Substitutions in a nanobody designed against an SCP2 domain-containing protein

The target is an SCP2 domain-containing protein from Alphaproteobacteria.

Target sequence: MRHHLDSAEENLLIWDIRRNLRIENFPMNEAVLQIHITDAPKKTSNWWFVFNGKERPDVGYLDPSLDVDLYIETNLSSLTKVWLGEGSHTSEAEANSFQLEGSQKLIETFESWFGSSKFASIPKLAIAS

Starting nanobody, numbered sequentially rather than by an antibody scheme: QVQLVESGGGLVQAGGSLRLSCGASGTDDFFRIMGWYRQASGKQRELVASIRVAGKKDYADSVKGRFTISRDNAKNTVYLQMNSLKPEDTAVYYCKASGTRNDEEYDYWGQGTQVTVSS

A model of the two together, with the target as the first chain:
């Protein structure tokens, strides 16, 4: 049996996202975000972020029985690319690997409040002449 | 084995109301889309209403304003409130639930429940 030390790739990624979301840019007082990582193990494939005020959201993998305001369906590779700034959610959506459904307000402001890892690359498209 | 079980169908007079329910058993999978389809005798199965996880709803034009779809994600259950029923709403109504698991799309269908609207 392979030993796991609570360091599964999706766990680490989700907690890094929770820690580094740009909460100051979040457009609603209350909301529920659900991220479904379709190729993660079942136990760690769905994550709920519960926003309540301007504090960092509570995050867990147990369904909180709340209405969902934004649902993201993605796989581990695409979520990682978007989070590291190596791709945009728009470019990954065109490949059907990062789909947003729900509140238009949350979708339209996504890049503003979702942000990226502290180590994200400079956007490549910013260099175009 | 995943089973979708519809309930709430029956015979009702025109202008009446029915509430359909569809619950899933045999799984703890999360369904991205749940919905209702119907098939009248001699016709193709058609979408009536669908609802996504974050609440986006789609309705057939023929039922807009009369039917309301809703879901309870915690119970894996979808509902269809049918008001102002017309004889042309007579059909077998089927529940459908869809999602993605291990990067493969899947669909499940219920066995159907008869709705009959008399004039």
């Amino acid at each position: 049996m392979r030993h796991h030390l609570d360091s599964a790739e999706e766990n680490l990624l989700i907690w890094d996202i929770r820690r580094n979301l740009r909460i100051e840019n979040f457009p609603m007082n209350e909301a529920v975000l659900q991220i479904h990582i379709t190729d993660a193990p079942k136990k760690t494939s769905n994550w709920w972020f519960v926003f309540n005020g301007k504090e960092r959201p509570d995050v867990g993998y147990l369904d909180p029985s709340l209405d969902v305001d934004l649902y993201i369906e993605t796989n581990l590779s695409s979520l990682t690319k978007v989070w590291l700034g190596e791709g945009s959610h728009t470019s990954e959506a065109e490949a059907n690997s990062f789909q947003l459904e729900g509140s238009q307000k949350l979708i339209e402001t996504f890049e503003s409040w979702f942000g990226s890892s502290k180590f994200a690359s400079i956007p490549k498209l910013a260099i175009a002449s | 084995q995943v089973q979708l079980v519809e309930s709430g169908g029956g015979l009702v007079q025109a202008g009446g109301s029915l509430r359909l329910s569809c619950g899933a058993s045999g799984t703890d999978d999360f369904f991205r889309i749940m919905g209702w389809y119907r098939q009248a005798s001699g016709k193709q199965r058609e979408l009536v209403a669908s609802i996504r996880v974050a609440g986006k709803k789609d309705y057939a034009d023929s039922v807009k304003g009369r039917f309301t779809i809703s879901r309870d994600n915690a119970k894996n259950t979808v509902y269809l409130q049918m008001n102002s029923l017309k004889p042309e709403d007579t059909a077998v109504y089927y529940c459908k639930a869809s999602g993605t698991r291990n990067d493969e799309e899947y669909d499940y269908w219920g066995q159907g429940t008869q709705v009959t609207v008399s004039s």

All structures and binding changes described here are computed predictions, not experimental observations.

The first mutant combines F30M, V53T and T100A, and its predicted effect on binding is strongly unfavorable. In the starting design, which serves as the template, F30 in CDR1 rests against target Q34 and Y71, and V53 in CDR2 against target V68 and Y71. T100 in CDR3 touches target T38 and hydrogen-bonds to target E73. The mutant gives up an aromatic ring, a nonpolar methyl group and a hydroxyl at these sites and cannot be placed reliably on the target. The three contributions cannot be separated.

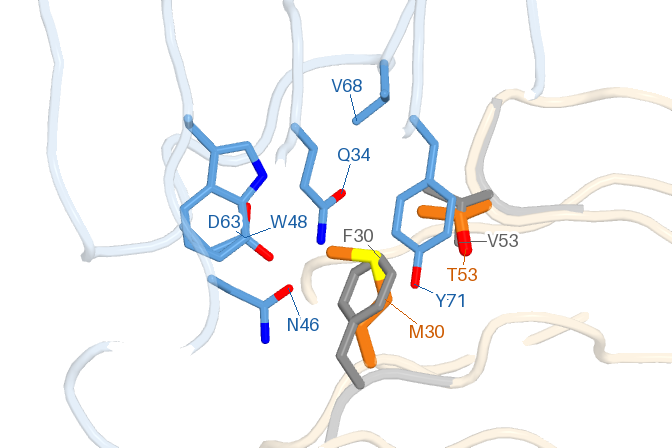
F30M and V53T near target Q34, V68 and Y71, with old side chains in gray, new ones in orange and target residues in blue. These views use one predicted model apiece and draw its polar contacts as dashes; the description keeps to bonds found in a majority of the models.

Following R52A, the complex is predicted to be less stable. In the template, R52 in CDR2 lies against target E101 and forms a salt bridge with it. Alanine has neither the reach nor the charge to do this, which probably explains why the mutant has no well-defined binding mode.

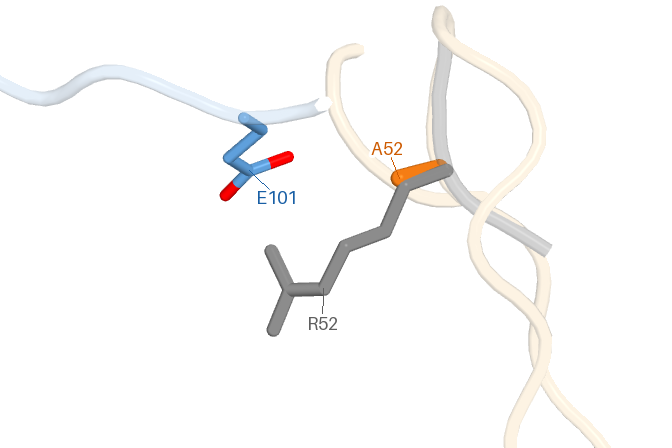
R52A beside target E101.

The R101V mutant is built from the same template and is predicted to be the stronger binder. R101 in CDR3 holds its positive charge close to that of target K42, whereas valine keeps the contact and presumably relieves the repulsion. The surrounding loop gains backbone hydrogen bonds, from T100 to target H36, N102 to target A40 and D103 to target T38. These come at the cost of the earlier bonds from T100 to target E73 and from D103 to T38. This mutant becomes the template.

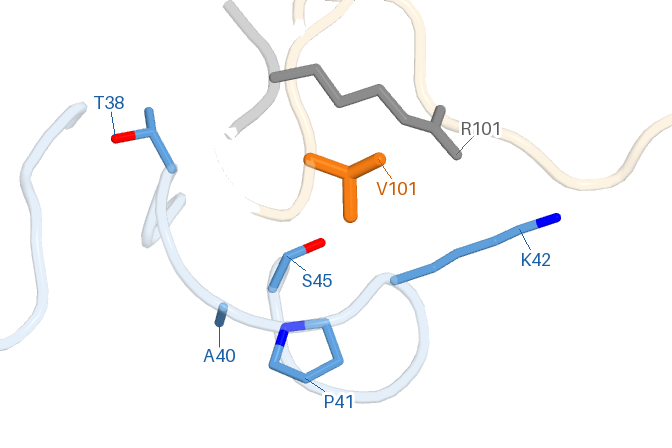
R101V with target T38, A40, P41 and K42.

All told, the mutant carrying G99P, V101Y and N102Y is expected to bind far more weakly. In the template, G99 has no persistent contact, V101 leans on target K42, and N102 pairs its backbone with those of target T38 and A40. Proline restricts the backbone and two tyrosines add considerable bulk, so CDR3 may no longer fit along this target loop. No dependable pose emerges to show which change matters most.

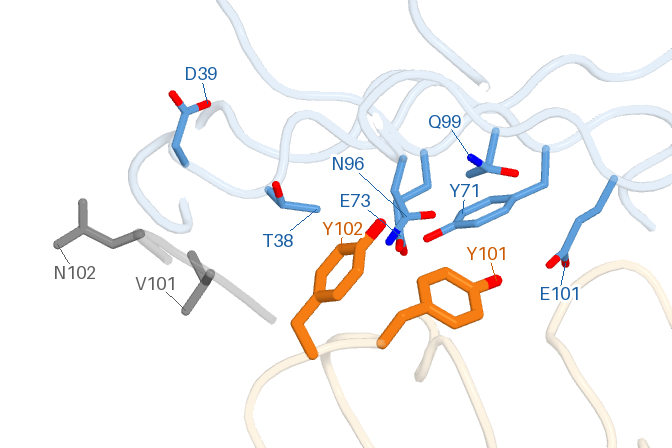
V101Y and N102Y with target residues including T38, D39 and Y71.

Against the target, the F30T, N102L and D103W form is predicted to perform much worse than the template. There, F30 covers target Q34, H36, N46 and Y71, while N102 and D103 both bond to the backbone of target T38, with D103 also touching target D39. The mutant shrinks the CDR1 contact and puts two hydrophobic side chains against a largely polar loop. Either could account for its uncertain placement.

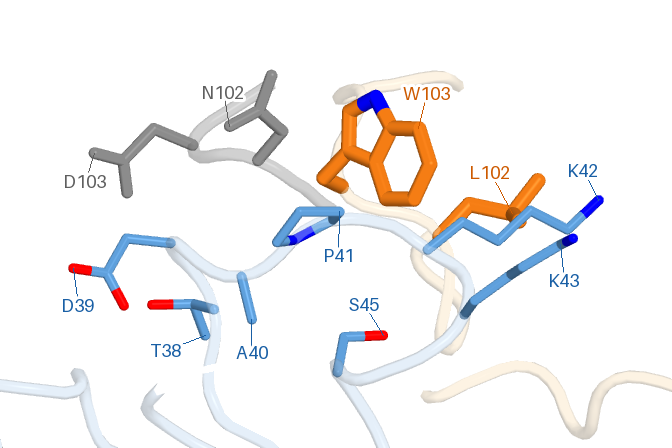
N102L and D103W along the target loop from T38 to K43.

For F30V alone, the predicted effect on binding is strongly unfavorable. Valine remains hydrophobic but is much shorter than the phenylalanine that spans target Q34, H36, N46 and Y71, and the mutant does not settle into a clear pose. With the rest of this template unchanged, the smaller side chain apparently cannot make up for the ring.

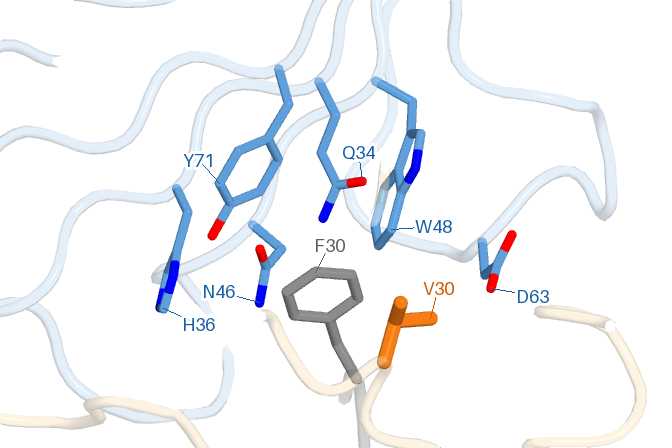
F30V near target Q34, H36, N46 and Y71.

Following R52W, V101D and N102H, the modelled complex is far less stable, and its geometry is unresolved. Tryptophan cannot reproduce the salt bridge from R52 to target E101, and histidine puts a ring where N102 runs along target T38 and A40. Aspartate in place of V101 could in principle attract target K42, but any such benefit is not enough in this combination.

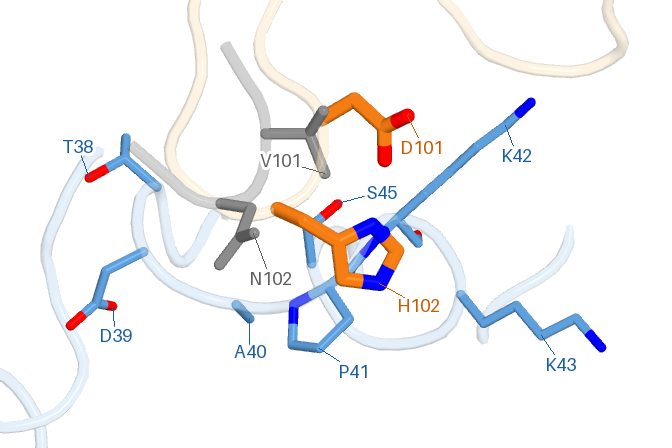
V101D and N102H near target T38, D39, A40 and K42.

The D28R mutant is predicted to be a much weaker binder than the template. D28 in CDR1 forms a salt bridge with target K42, and arginine turns this pair of opposite charges into a pair of like ones. The mutant has no trustworthy pose, but the result agrees with R101V in suggesting that positive charge is unwelcome near K42.

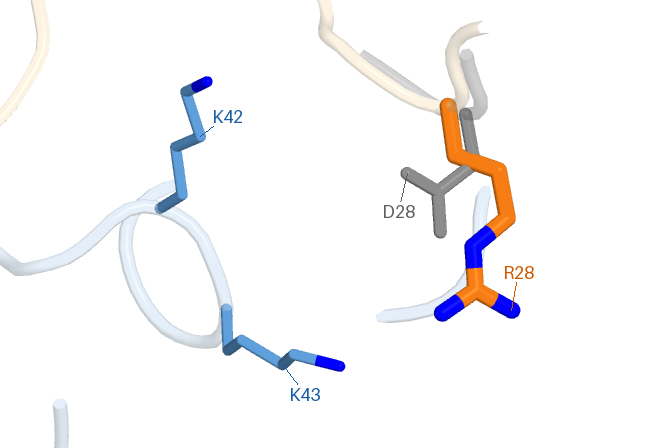
D28R near target K42 and K43.

All told, the R52H mutant is expected to bind far more weakly. Histidine is shorter than arginine and mostly uncharged at neutral pH, making it a poor partner for target E101. As with alanine, no clear binding mode remains, which suggests that this position needs a long, positive side chain.

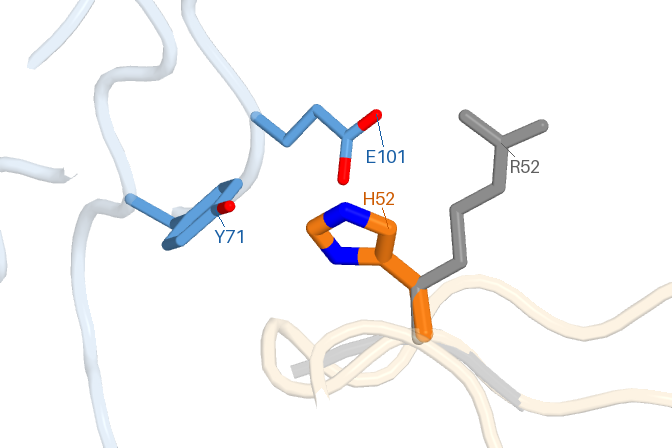
R52H with target Y71 and E101.

Against the target, the D28Y, F30N and D103H form is computed to perform much worse than the template. It removes the charge that pairs D28 with target K42, replaces the broad ring of F30 with a small amide, and alters D103 where it meets target T38 and D39. The new contacts cannot be assigned reliably, and no one substitution can be blamed.

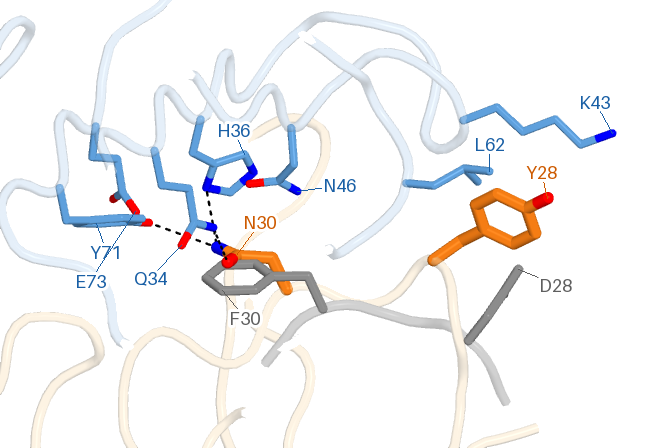
D28Y and F30N with target residues including Q34, H36, K43 and Y71.

For N102Y alone, the predicted effect on binding is strongly unfavorable, and the nanobody has no well-defined position. N102 bonds to target T38 and A40 through its backbone, which tyrosine could in principle also do, so the contacts do not explain the loss. Asparagine may favor a loop shape that allows this pairing, or the ring may simply lack room.

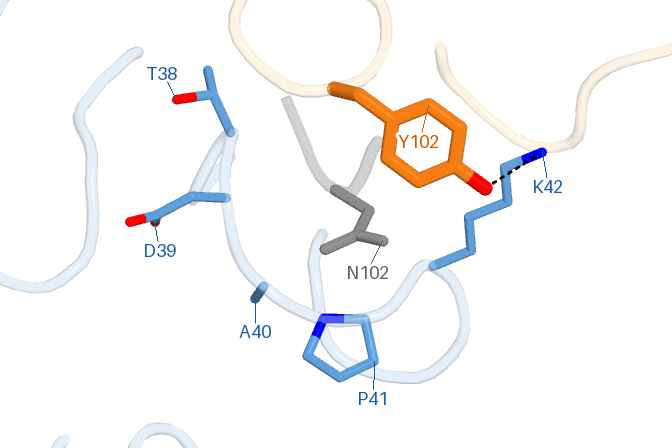
N102Y beside target T38, D39, A40, P41 and K42.

Following T100V, V101E and N102G, the complex is predicted to be less stable. All three CDR3 positions pull away: the new valine only grazes target T38 and E73, the glutamate target K42, and the glycine target T38. Their backbone bonds to target H36, T38 and A40 disappear, as does that of D103. Binder D29 comes to rest on K42, but the salt bridges from D28 to K42 and from R52 to target E101 are lost. The added negative charge forms no replacement bridge.

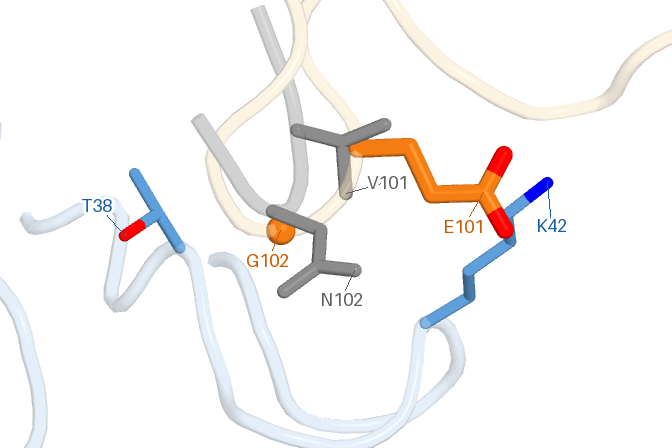
V101E and N102G with target T38 and K42.

The T100V mutant is built from the same template and is predicted to be the stronger binder. Valine resembles threonine in shape and keeps both the backbone bond to target H36 and the contact with target T38. The threonine's bond to target E73 is already absent in this template, so a methyl group may suit the site better than an underused hydroxyl. Elsewhere, binder A54 gains a backbone hydrogen bond to target E101, and R32 leaves target Y71. The preceding loss therefore probably stems from V101E, N102G or the combination. The template now carries R101V and T100V.

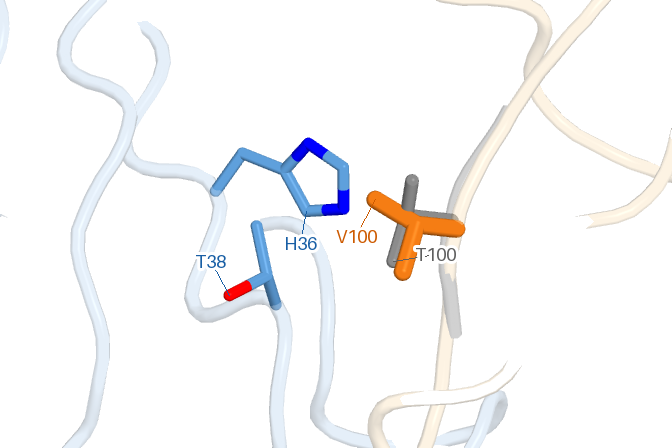
T100V beside target H36 and T38.

All told, the mutant carrying K56R, V100T and N102L is expected to bind far more weakly, with no reliable pose. K56 in CDR2 only brushes target E101 in the template, and arginine preserves its charge. V100T undoes the preceding gain, while N102L puts a branched hydrophobic group where CDR3 pairs with target T38 and A40. Leucine is a plausible cause, given the other results at position 102, but it is not tested alone.

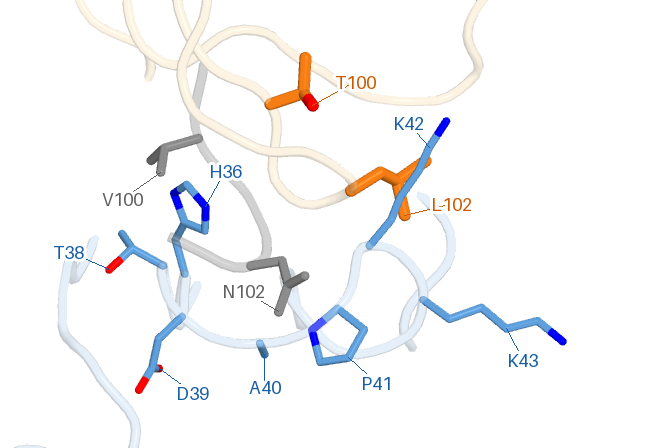
V100T and N102L near target H36, T38, D39 and A40.

Against the target, the F30N, R52H and N102G form is predicted to perform much worse than the template. It disturbs all three CDRs: the ring on target Q34, H36, N46 and Y71, the salt bridge to target E101, and the residue paired with target T38 and A40. Its placement is uncertain, and the earlier result for R52H suggests that this substitution could be sufficient for the loss.

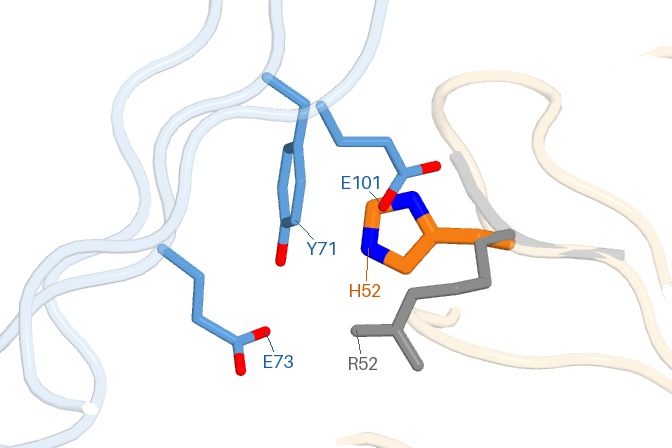
R52H near target Y71, E73 and E101.

For F30V, V53P and Y106F together, the predicted effect on binding is favorable. V30 sits against target N46 and W48, giving up the phenylalanine's contacts with Q34, H36 and Y71. P53 stays on target Y71 but leaves V68, which binder A54 now touches in place of its contact and hydrogen bond with target E101. R52 adds a salt bridge to target E73, and framework N73 meets target S65. Position 106 in CDR3 has no lasting contact with either side chain. Since F30V alone is strongly unfavorable in an earlier template, its effect appears to depend on context, perhaps a shift in CDR2 caused by proline. No substitution can be credited individually, and all three enter the template.

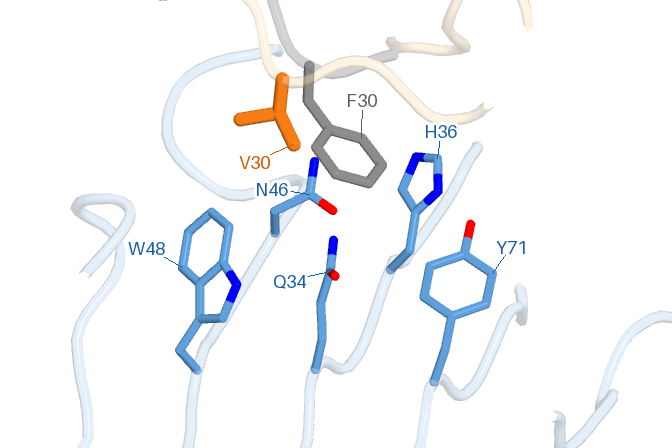
F30V with target Q34, H36, N46, W48 and Y71.

Following D28F, the modelled complex is far less stable. Phenylalanine cannot maintain the salt bridge from D28 to target K42, and no convincing pose is found. Together with D28R, this suggests that the site needs a negative charge, for which hydrophobic bulk is no substitute.

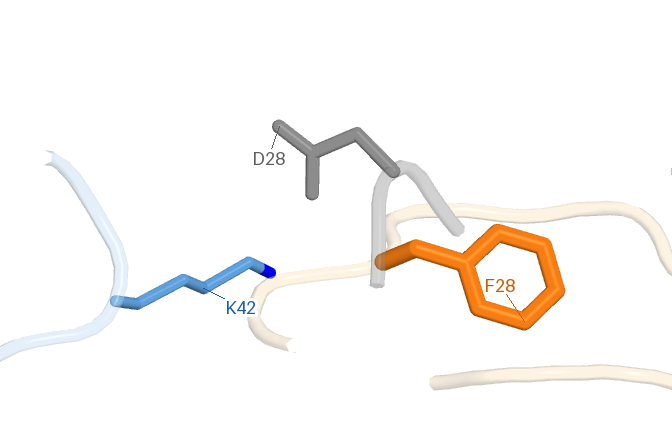
D28F beside target K42.

The A54V mutant is predicted to be a much weaker binder than the template. A54 in CDR2 rests on target V68, while valine also reaches target L70, Y71, E101 and G102. At the same time, framework N73 loses its hydrogen bond to the backbone of target L66. The wider contact may reflect crowding, with the branched side chain pushing the nanobody out of its preferred position.

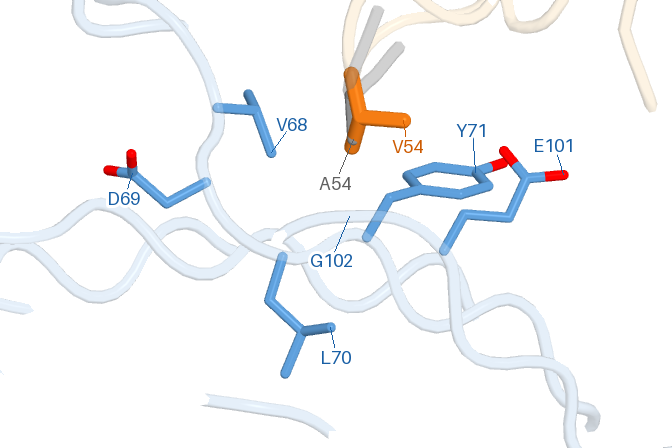
A54V among target V68, L70, Y71, E101 and G102.

The best design overall carries F30V, V53P, T100V, R101V and Y106F. It is predicted to bind far better than the starting nanobody, and its modelled interface is well defined.

Final sequence: QVQLVESGGGLVQAGGSLRLSCGASGTDDVFRIMGWYRQASGKQRELVASIRPAGKKDYADSVKGRFTISRDNAKNTVYLQMNSLKPEDTAVYYCKASGVVNDEEFDYWGQGTQVTVSS

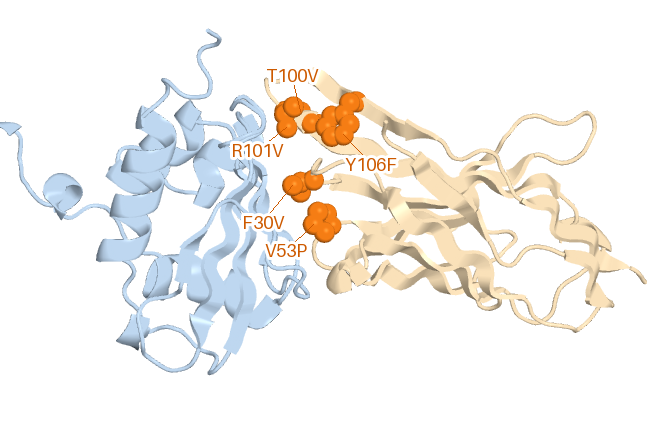
The final complex, with the target in pale blue, the nanobody in pale orange and the side chains that differ from the start as orange spheres.

The predictions favor a binder that matches the charges of this target. Acidic D28 and D29 in CDR1 pair with target K42, while R32 pairs with target E73 and R52 with both E73 and E101. Single substitutions support keeping the aspartate at 28 and the arginine at 52, whereas D29 and R32 are untested. Positive charge near K42, at binder position 28 or 101, is best avoided.

In CDR3, the predictions favor compact, nonpolar valines at 100 and 101, against target T38 and K42, and a backbone that hydrogen-bonds to target H36, T38 and A40. N102 and D103 are best retained, since every mutant that alters them is predicted to bind more weakly, although only N102Y is tested alone.

The remaining contacts favor closely fitting nonpolar side chains: V30 on target N46 and W48, P53 on target Y71 and a small A54 on target V68, with polar framework N73 reaching target S65 and L66. Valine at 30 is supported only in the final combination, and extra bulk at 54 is disfavored even though it touches more of the target.